# Reshaping a nanobody against a YacL family protein

Our target was a YacL family protein from Pasteurella skyensis: MEYQFTRTALGMIAKCSMEHEAFAYWINNELEGTSDLTLILNKVAECKKVYPSPFEWSLKGKEYSLYIENDEVTVKANNLAATNIEKEQLEEGFDFYTQESFAICGIDDFEQFLLAYQSF

Here is the starting nanobody, numbered sequentially along its chain: QVQLVESVGGLVQPGDSLRLSCAASGPGFHAYSFAWFRQVPGKEREFVSHIDVFDITKYADSVEGRFTISRDSAKRTVYLQMNTLAPEDTAAYYCAALLANSRDYTLPSAYSSWGQGTLVTVSS

Structure prediction before any mutation:
Amino acid sequence: MEYQFTRTALGMIAKCSMEHEAFAYWINNELEGTSDLTLILNKVAECKKVYPSPFEWSLKGKEYSLYIENDEVTVKANNLAATNIEKEQLEEGFDFYTQESFAICGIDDFEQFLLAYQSF
Amino acid sequence: QVQLVESVGGLVQPGDSLRLSCAASGPGFHAYSFAWFRQVPGKEREFVSHIDVFDITKYADSVEGRFTISRDSAKRTVYLQMNTLAPEDTAAYYCAALLANSRDYTLPSAYSSWGQGTLVTVSS
Repeated sequence: MEYQFTRTALGMIAKCSMEHEAFAYWINNELEGTSDLTLILNKVAECKKVYPSPFEWSLKGKEYSLYIENDEVTVKANNLAATNIEKEQLEEGFDFYTQESFAICGIDDFEQFLLAYQSF
Repeated sequence: QVQLVESVGGLVQPGDSLRLSCAASGPGFHAYSFAWFRQVPGKEREFVSHIDVFDITKYADSVEGRFTISRDSAKRTVYLQMNTLAPEDTAAYYCAALLANSRDYTLPSAYSSWGQGTLVTVSS
């Protein structure tokens, strides 16, 4: 998982590599000016502490939902209508709405991403 | 990997309804798309229905309007509601799982996890 942070006049902007773009969209839209980062980092620590025992936790945001399930983290857009994806585009260009709207990474990569965000 | 177990099928009359369930255990339920396939002995598995990671549903022409796929994330279960059953719907029904989405969702080879199958018989 590759990412870059930029500080702008309007705040911090994250960018992620092609297959993880949805993590960037999630963090940019859901974590601004909140205590949710600390909550999420605590949940990541809880998950890693009990692994390989089952762990499930989720956080529904305004535009994106986050799921921590054992050693995997998933981000999903709440409403594909806001992304203007059509059936024909889905069949021909299946991967782009997935890239912006859905991503998976391992719990360790996700933790590294959050820690980098926190320290930037 | 997700593990899949189908409910018990049944013997029903033409015109009846039946609901199959598929319990999914293991990591990443929200990261999987799911499908139902069916198989008559001596034939290949036939695509029935698909639900993707965003709950967009697709159906084979032969079942569209009669069958409904759905999922319940809280129960980690996928359902197939089968209405207006006919003798041609008699088959072993299998649930299957695929990580993320795929444009090859009608092909059995796209799916990495399968249930053991459950028999549905519609009397003639």

All structures and binding changes here were predicted by computation, and none was checked by measurement.

## CDR3, CDR2 and the target's aromatic residues

We began in CDR3 with Asn101→Gly and Ser102→Tyr, and predicted binding fell. Asn101 had rested against the target's Phe94 and hydrogen-bonded to its Tyr97, while Ser102 only grazed Phe94. Glycine has no side chain to do Asn101's work, which may have mattered, but the variant could not be placed reliably on the target.

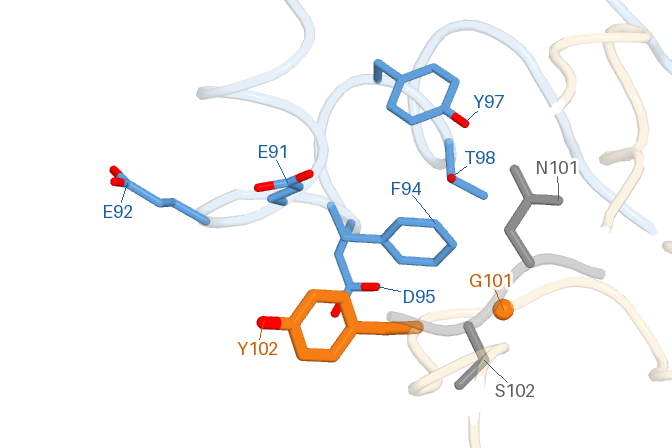
Ser102→Tyr and Asn101→Gly are laid onto the earlier pose near target Phe94 and Tyr97, with old side chains gray, new ones orange and target residues blue. Each close-up shows one of several predicted models, with close polar atoms joined by dashes; some don't hold up in repeat predictions, and the text doesn't count them.

Once Val53→Ala in CDR2 and Ala100→Met in CDR3 were introduced, the modelled interaction weakened. Both original residues had leaned on the target's Phe102, and Val53 also made a backbone hydrogen bond to its Lys76. Shrinking one side chain and enlarging the other may have spoiled the fit around that ring, though no dependable pose emerged.

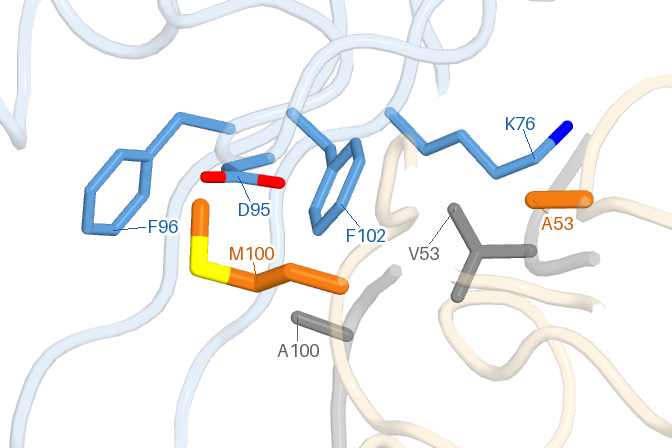
Ala100→Met and Val53→Ala are shown with target Lys76, Phe96 and Phe102.

Compared with the template, our best design so far, the binder carrying Asn101→Ala and Ser102→Trp lost predicted affinity. Its placement was again uncertain. Like the opening round, this one removed the amide that bonded to target Tyr97 and put a large ring next door, so we could not separate the two effects.

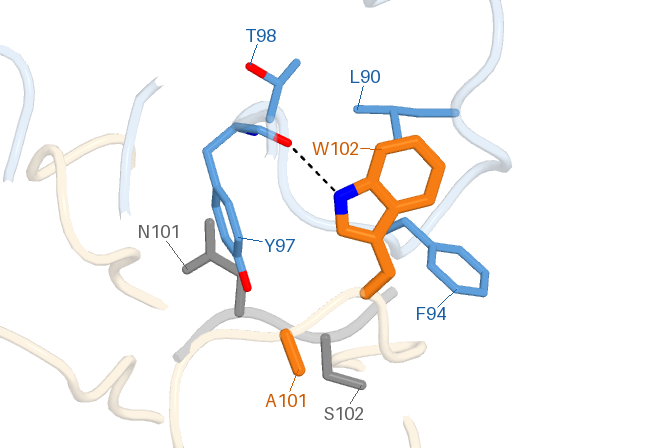
Ser102→Trp and Asn101→Ala appear beside target Leu90, Phe94 and Tyr97.

Against the template, the variant with Val53→Asp and, in CDR3, Arg103→Gly lost on computed affinity. Arg103 had only brushed the target's Glu92 and Phe94. Aspartate put a charge where valine had met target Phe102, and burying a charge is usually costly. Without a trustworthy pose, that remained an inference.

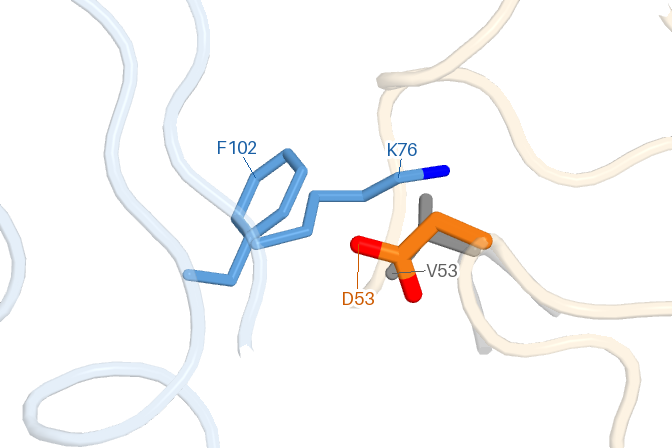
Val53→Asp is laid onto the earlier pose, with target Lys76 and Phe102.

Binding after Gly28→Arg in CDR1 and Val53→Gln was predicted to drop. Gly28 had sat at the fringe of the target's Glu69 and Glu72, so arginine might have seemed a natural partner. But the complex was unresolved, and the polar glutamine may have been a poor substitute for valine against target Phe102.

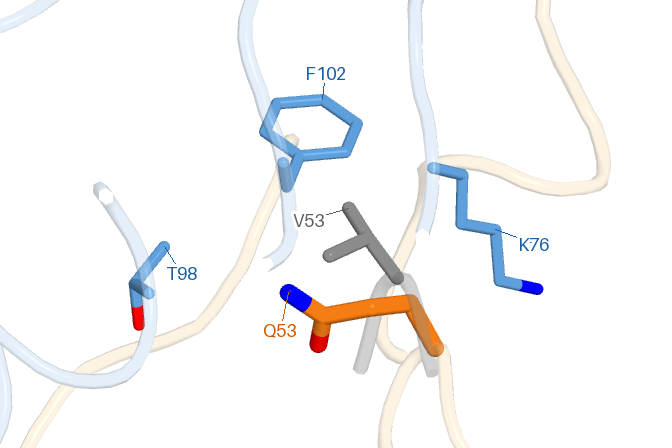
Val53→Gln is shown among target Lys76, Thr98 and Phe102.

With Asp52→Thr and Val53→Ile in CDR2, the predicted interaction weakened. Asp52 had hydrogen-bonded to the target's Tyr97, and threonine offered a shorter reach and no charge. Isoleucine kept position 53 hydrophobic, yet this pair also gave no reliable pose. The starting design was still our template.

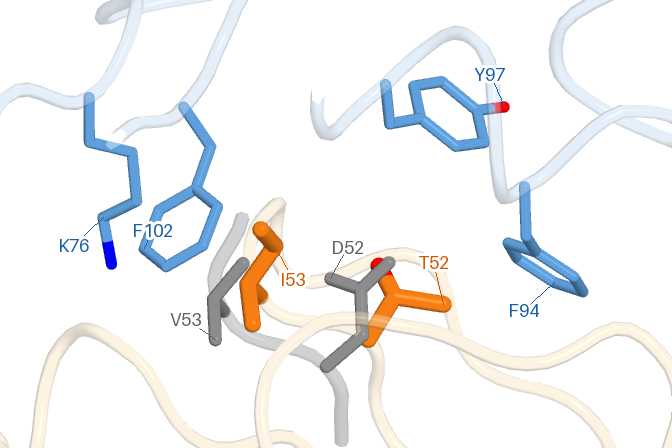
Val53→Ile and Asp52→Thr are shown with target Lys76, Phe94, Tyr97 and Phe102.

## CDR1, its neighbours and the target's acidic strands

Relative to the template, the binder with Gly26→Arg in CDR1 and Thr106→Pro in CDR3 gained predicted affinity. Neither position held a steady contact before or after, and the binder's Asp52 and Phe54 actually lost their hold on target Tyr97. So the contacts did not explain the gain. Proline may have stiffened the loop, or arginine may have suited an acidic target. Both swaps went into the template.

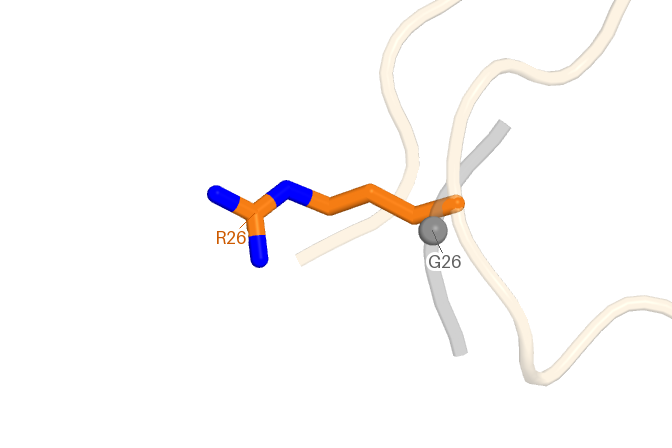
Gly26→Arg is shown, with no target residue close enough to be drawn.

The next variant, Gly28→Asn with Ala31→Tyr, lost heavily on predicted affinity. In the new template, Gly28 made a backbone hydrogen bond to the target's Glu69, and Ala31 nestled against its Ile104. A tyrosine may simply have been too big for alanine's space, although we had no convincing pose in which to check.

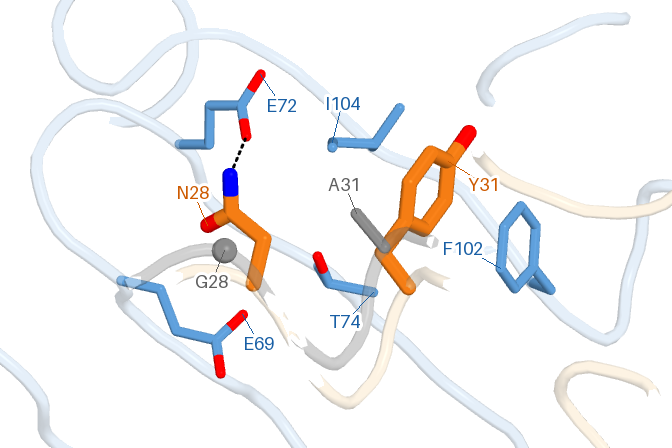
Ala31→Tyr and Gly28→Asn are shown with target Glu69, Glu72, Thr74 and Ile104.

Modelled binding after Gly28→Trp, Asp52→Tyr and Arg103→Tyr was essentially unchanged. Trp28 lay against the target's Asn70 instead of bonding to Glu69. Tyr52 met target Tyr97, where aspartate had only skimmed Phe94. Tyr103 traded a hydrogen bond to the target's Glu92 backbone for contact with Asp95.

Elsewhere, the binder's Val53 and Phe54 picked up packing, but its His30 lost a backbone bond to target Lys76, and its Ala31 and Leu99 left target Ile104. Gains and losses apparently cancelled, and we kept the template.

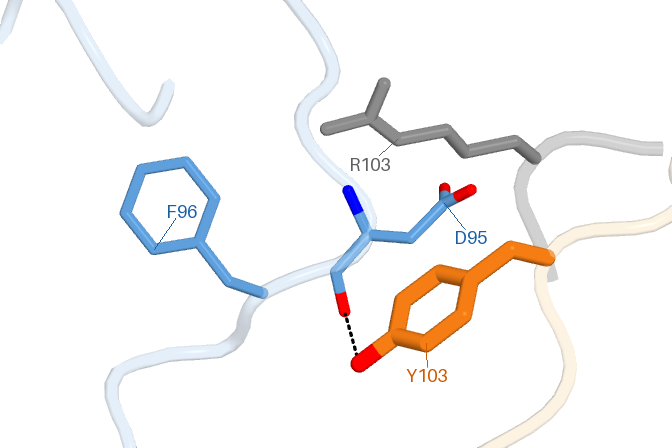
Arg103→Tyr is shown near target Asp95 and Phe96, with the old binder laid onto the new pose.

Once Tyr32→Arg and Val53→Leu were introduced, the computed interaction strengthened. Tyr32 had made no lasting contact, whereas Arg32 formed a salt bridge with the target's Glu72. Leu53 kept valine's backbone bond to target Lys76 and its contact with Phe102. Around them, the binder's Ala31 moved from target Ile104 to Phe102, Phe54 moved from Phe102 to Lys76, and Leu99 let go of Ile104. The salt bridge was an attractive explanation, but the swaps came together, and both were carried forward.

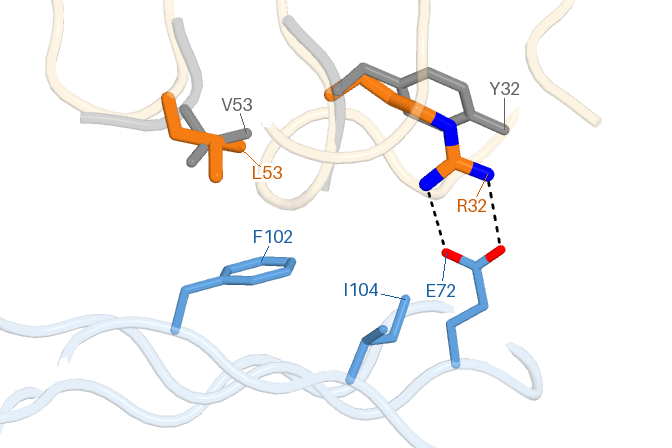
Val53→Leu and Tyr32→Arg are shown with target Glu72, Phe102 and Ile104.

Compared with that template, the binder carrying Ala31→Pro and Phe54→Trp showed a large predicted loss of affinity. Ala31 had touched the target's Phe102, and Phe54 had sat among its Lys76, Leu80, Tyr97 and Ser101. Proline could have distorted CDR1, and tryptophan could have overfilled that hollow. The pose was too uncertain to say.

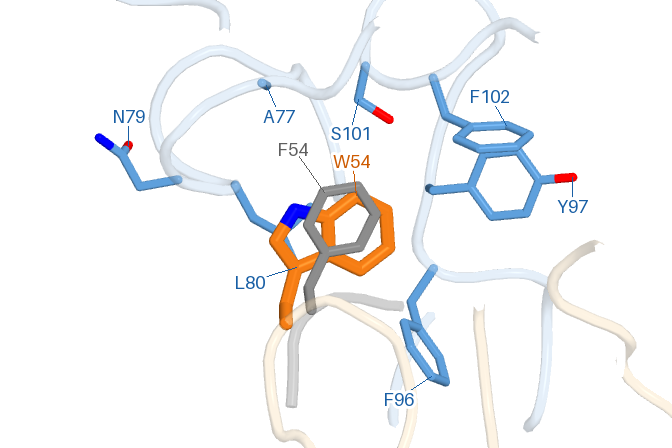
Phe54→Trp is laid onto the earlier pose, with target Leu80, Tyr97, Ser101 and Phe102.

The variant combining Ala31→Ser with the CDR3 swaps Asp104→Arg and Tyr105→Leu won on predicted affinity. Where alanine had touched target Phe102, Ser31 hydrogen-bonded to Glu72 and fitted against Thr74 and Ile104. Serine stayed small while offering that acid a hydroxyl. Leu105 reached the target's Phe94, which tyrosine had not steadily done, and position 104 remained out of contact.

The binder's Phe47 also met target Phe94, its Pro27 gained a backbone bond to Asn70, and its Asp52 recovered the bond to Tyr97. No single swap could claim the credit, and all three joined the template.

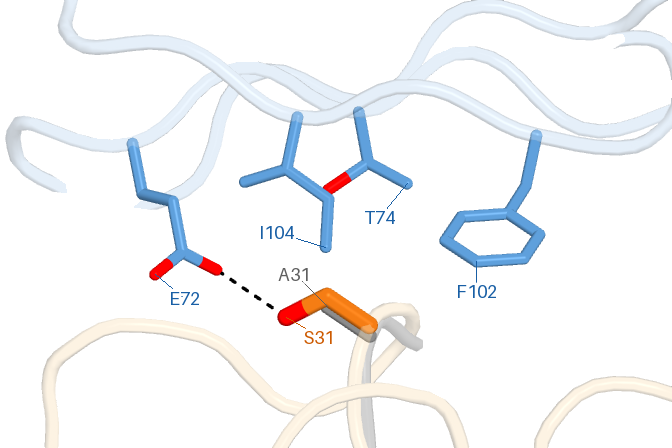
Ala31→Ser is shown with target Glu72, Thr74, Phe102 and Ile104.

## CDR2 and the flanking loops

Binding after Gly28→Leu, Leu53→Ile and Ser102→Arg was predicted to fall sharply. Leu28 pressed on the target's Glu69 and Glu72, putting a greasy group against acids that glycine had hardly touched. Ile53 kept the backbone bond to target Lys76 and the contact with Phe102, but lost leucine's packing against Lys76 and Tyr97. Arg102 gave up serine's light touch on target Leu90 and Phe96.

In CDR1, Pro27 gained packing, but both it and His30 lost backbone bonds, and Ser31 left target Thr74. That suggested the loop had been pushed out of position.

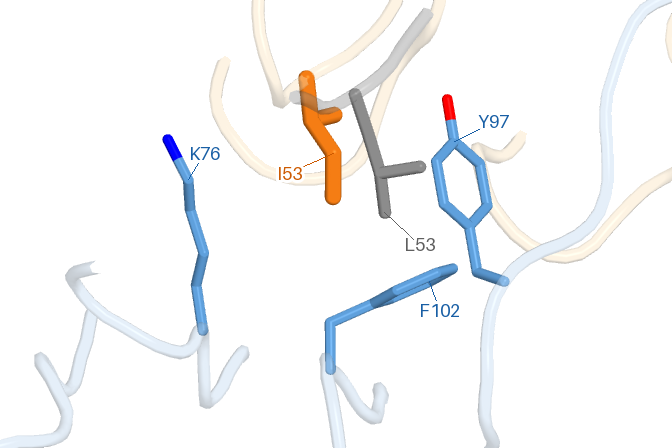
Leu53→Ile is shown with target Lys76, Tyr97 and Phe102.

With Lys58→Asn in CDR2 and Arg103→Val, the modelled interaction weakened greatly. Lys58 had bonded to the backbone of the target's Gly93 and lain along Gly93 and Phe94. Arg103 by now formed a salt bridge with target Glu88 and rested on Phe96. Neither shorter replacement held any steady contact.

The binder's Phe47 and His50 also came off target Phe94, and its Asn101 came off Phe96. New contacts from the binder's Arg26 and Arg76 evidently did not compensate. The long basic side chains had probably supplied both polar tips and stems for packing.

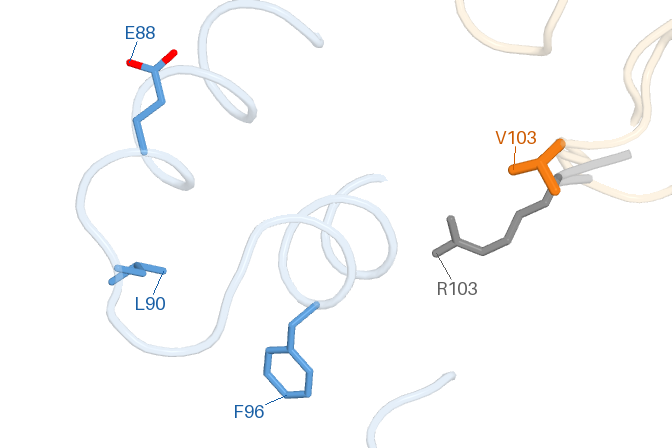
Arg103→Val is shown with target Glu88, Leu90 and Phe96.

Against the template, the binder with Phe29→Tyr, Phe54→Gln and Leu105→Met showed a steep loss of predicted affinity. Phe29 had made a backbone bond to the target's Glu69, and Leu105 had covered its Phe94. Phe54 had been enclosed by target Lys76, Leu80, Tyr97, Ser101 and Phe102. Losing that ring was a plausible cause, but we had three swaps and no secure pose.

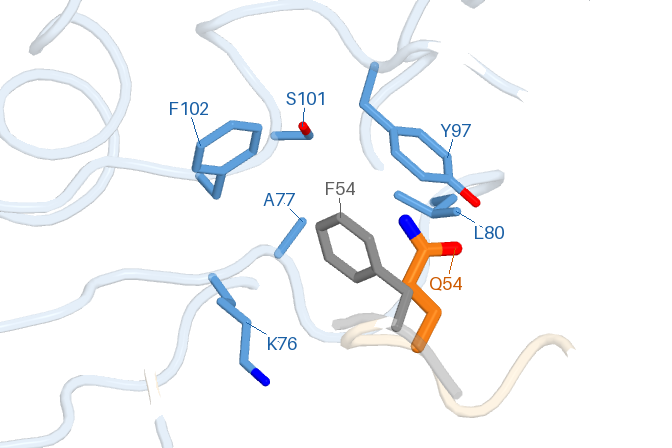
Phe54→Gln is laid onto the earlier pose, with target Lys76, Leu80, Tyr97 and Phe102.

## What this target wants

The best design carried Gly26→Arg, Ala31→Ser, Tyr32→Arg, Val53→Leu, Asp104→Arg, Tyr105→Leu and Thr106→Pro. It was predicted to bind far better than the start, with a confidently modelled interface.

Here is its sequence: QVQLVESVGGLVQPGDSLRLSCAASRPGFHSRSFAWFRQVPGKEREFVSHIDLFDITKYADSVEGRFTISRDSAKRTVYLQMNTLAPEDTAAYYCAALLANSRRLPLPSAYSSWGQGTLVTVSS

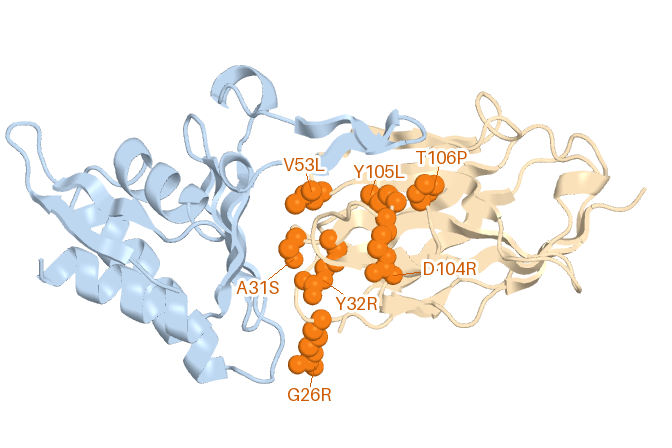
The whole final complex is shown with the target pale blue, the binder pale orange and the side chains that differ from the start as orange spheres.

So what did the predictions favor? On the target's acidic strands, they favored hydrogen bonds and positive charge. The binder's Ser31 and Arg32 engaged Glu72, its Phe29 and His30 made backbone bonds to Glu69, and its framework Arg76 paired with Glu56 and Glu69.

Around the target's Tyr97 and Phe102, they favored closely fitted hydrophobic side chains: leucine at binder position 53, phenylalanine at 54 and alanine at 100, with Asp52 and Asn101 bonding to Tyr97. The target's Phe94 was covered by the binder's Phe47, His50, Leu105 and Pro106, while the long, basic Lys58 and Arg103 reached target Gly93 and Glu88.

The predictions leaned against tyrosine or proline at binder position 31, small or polar residues or isoleucine at 53, tryptophan or glutamine at 54, bulk at 102, and shortening 58 and 103. Replacing Gly28 never came with a gain. Since every round combined swaps, these preferences belonged to combinations, and no position was tested alone.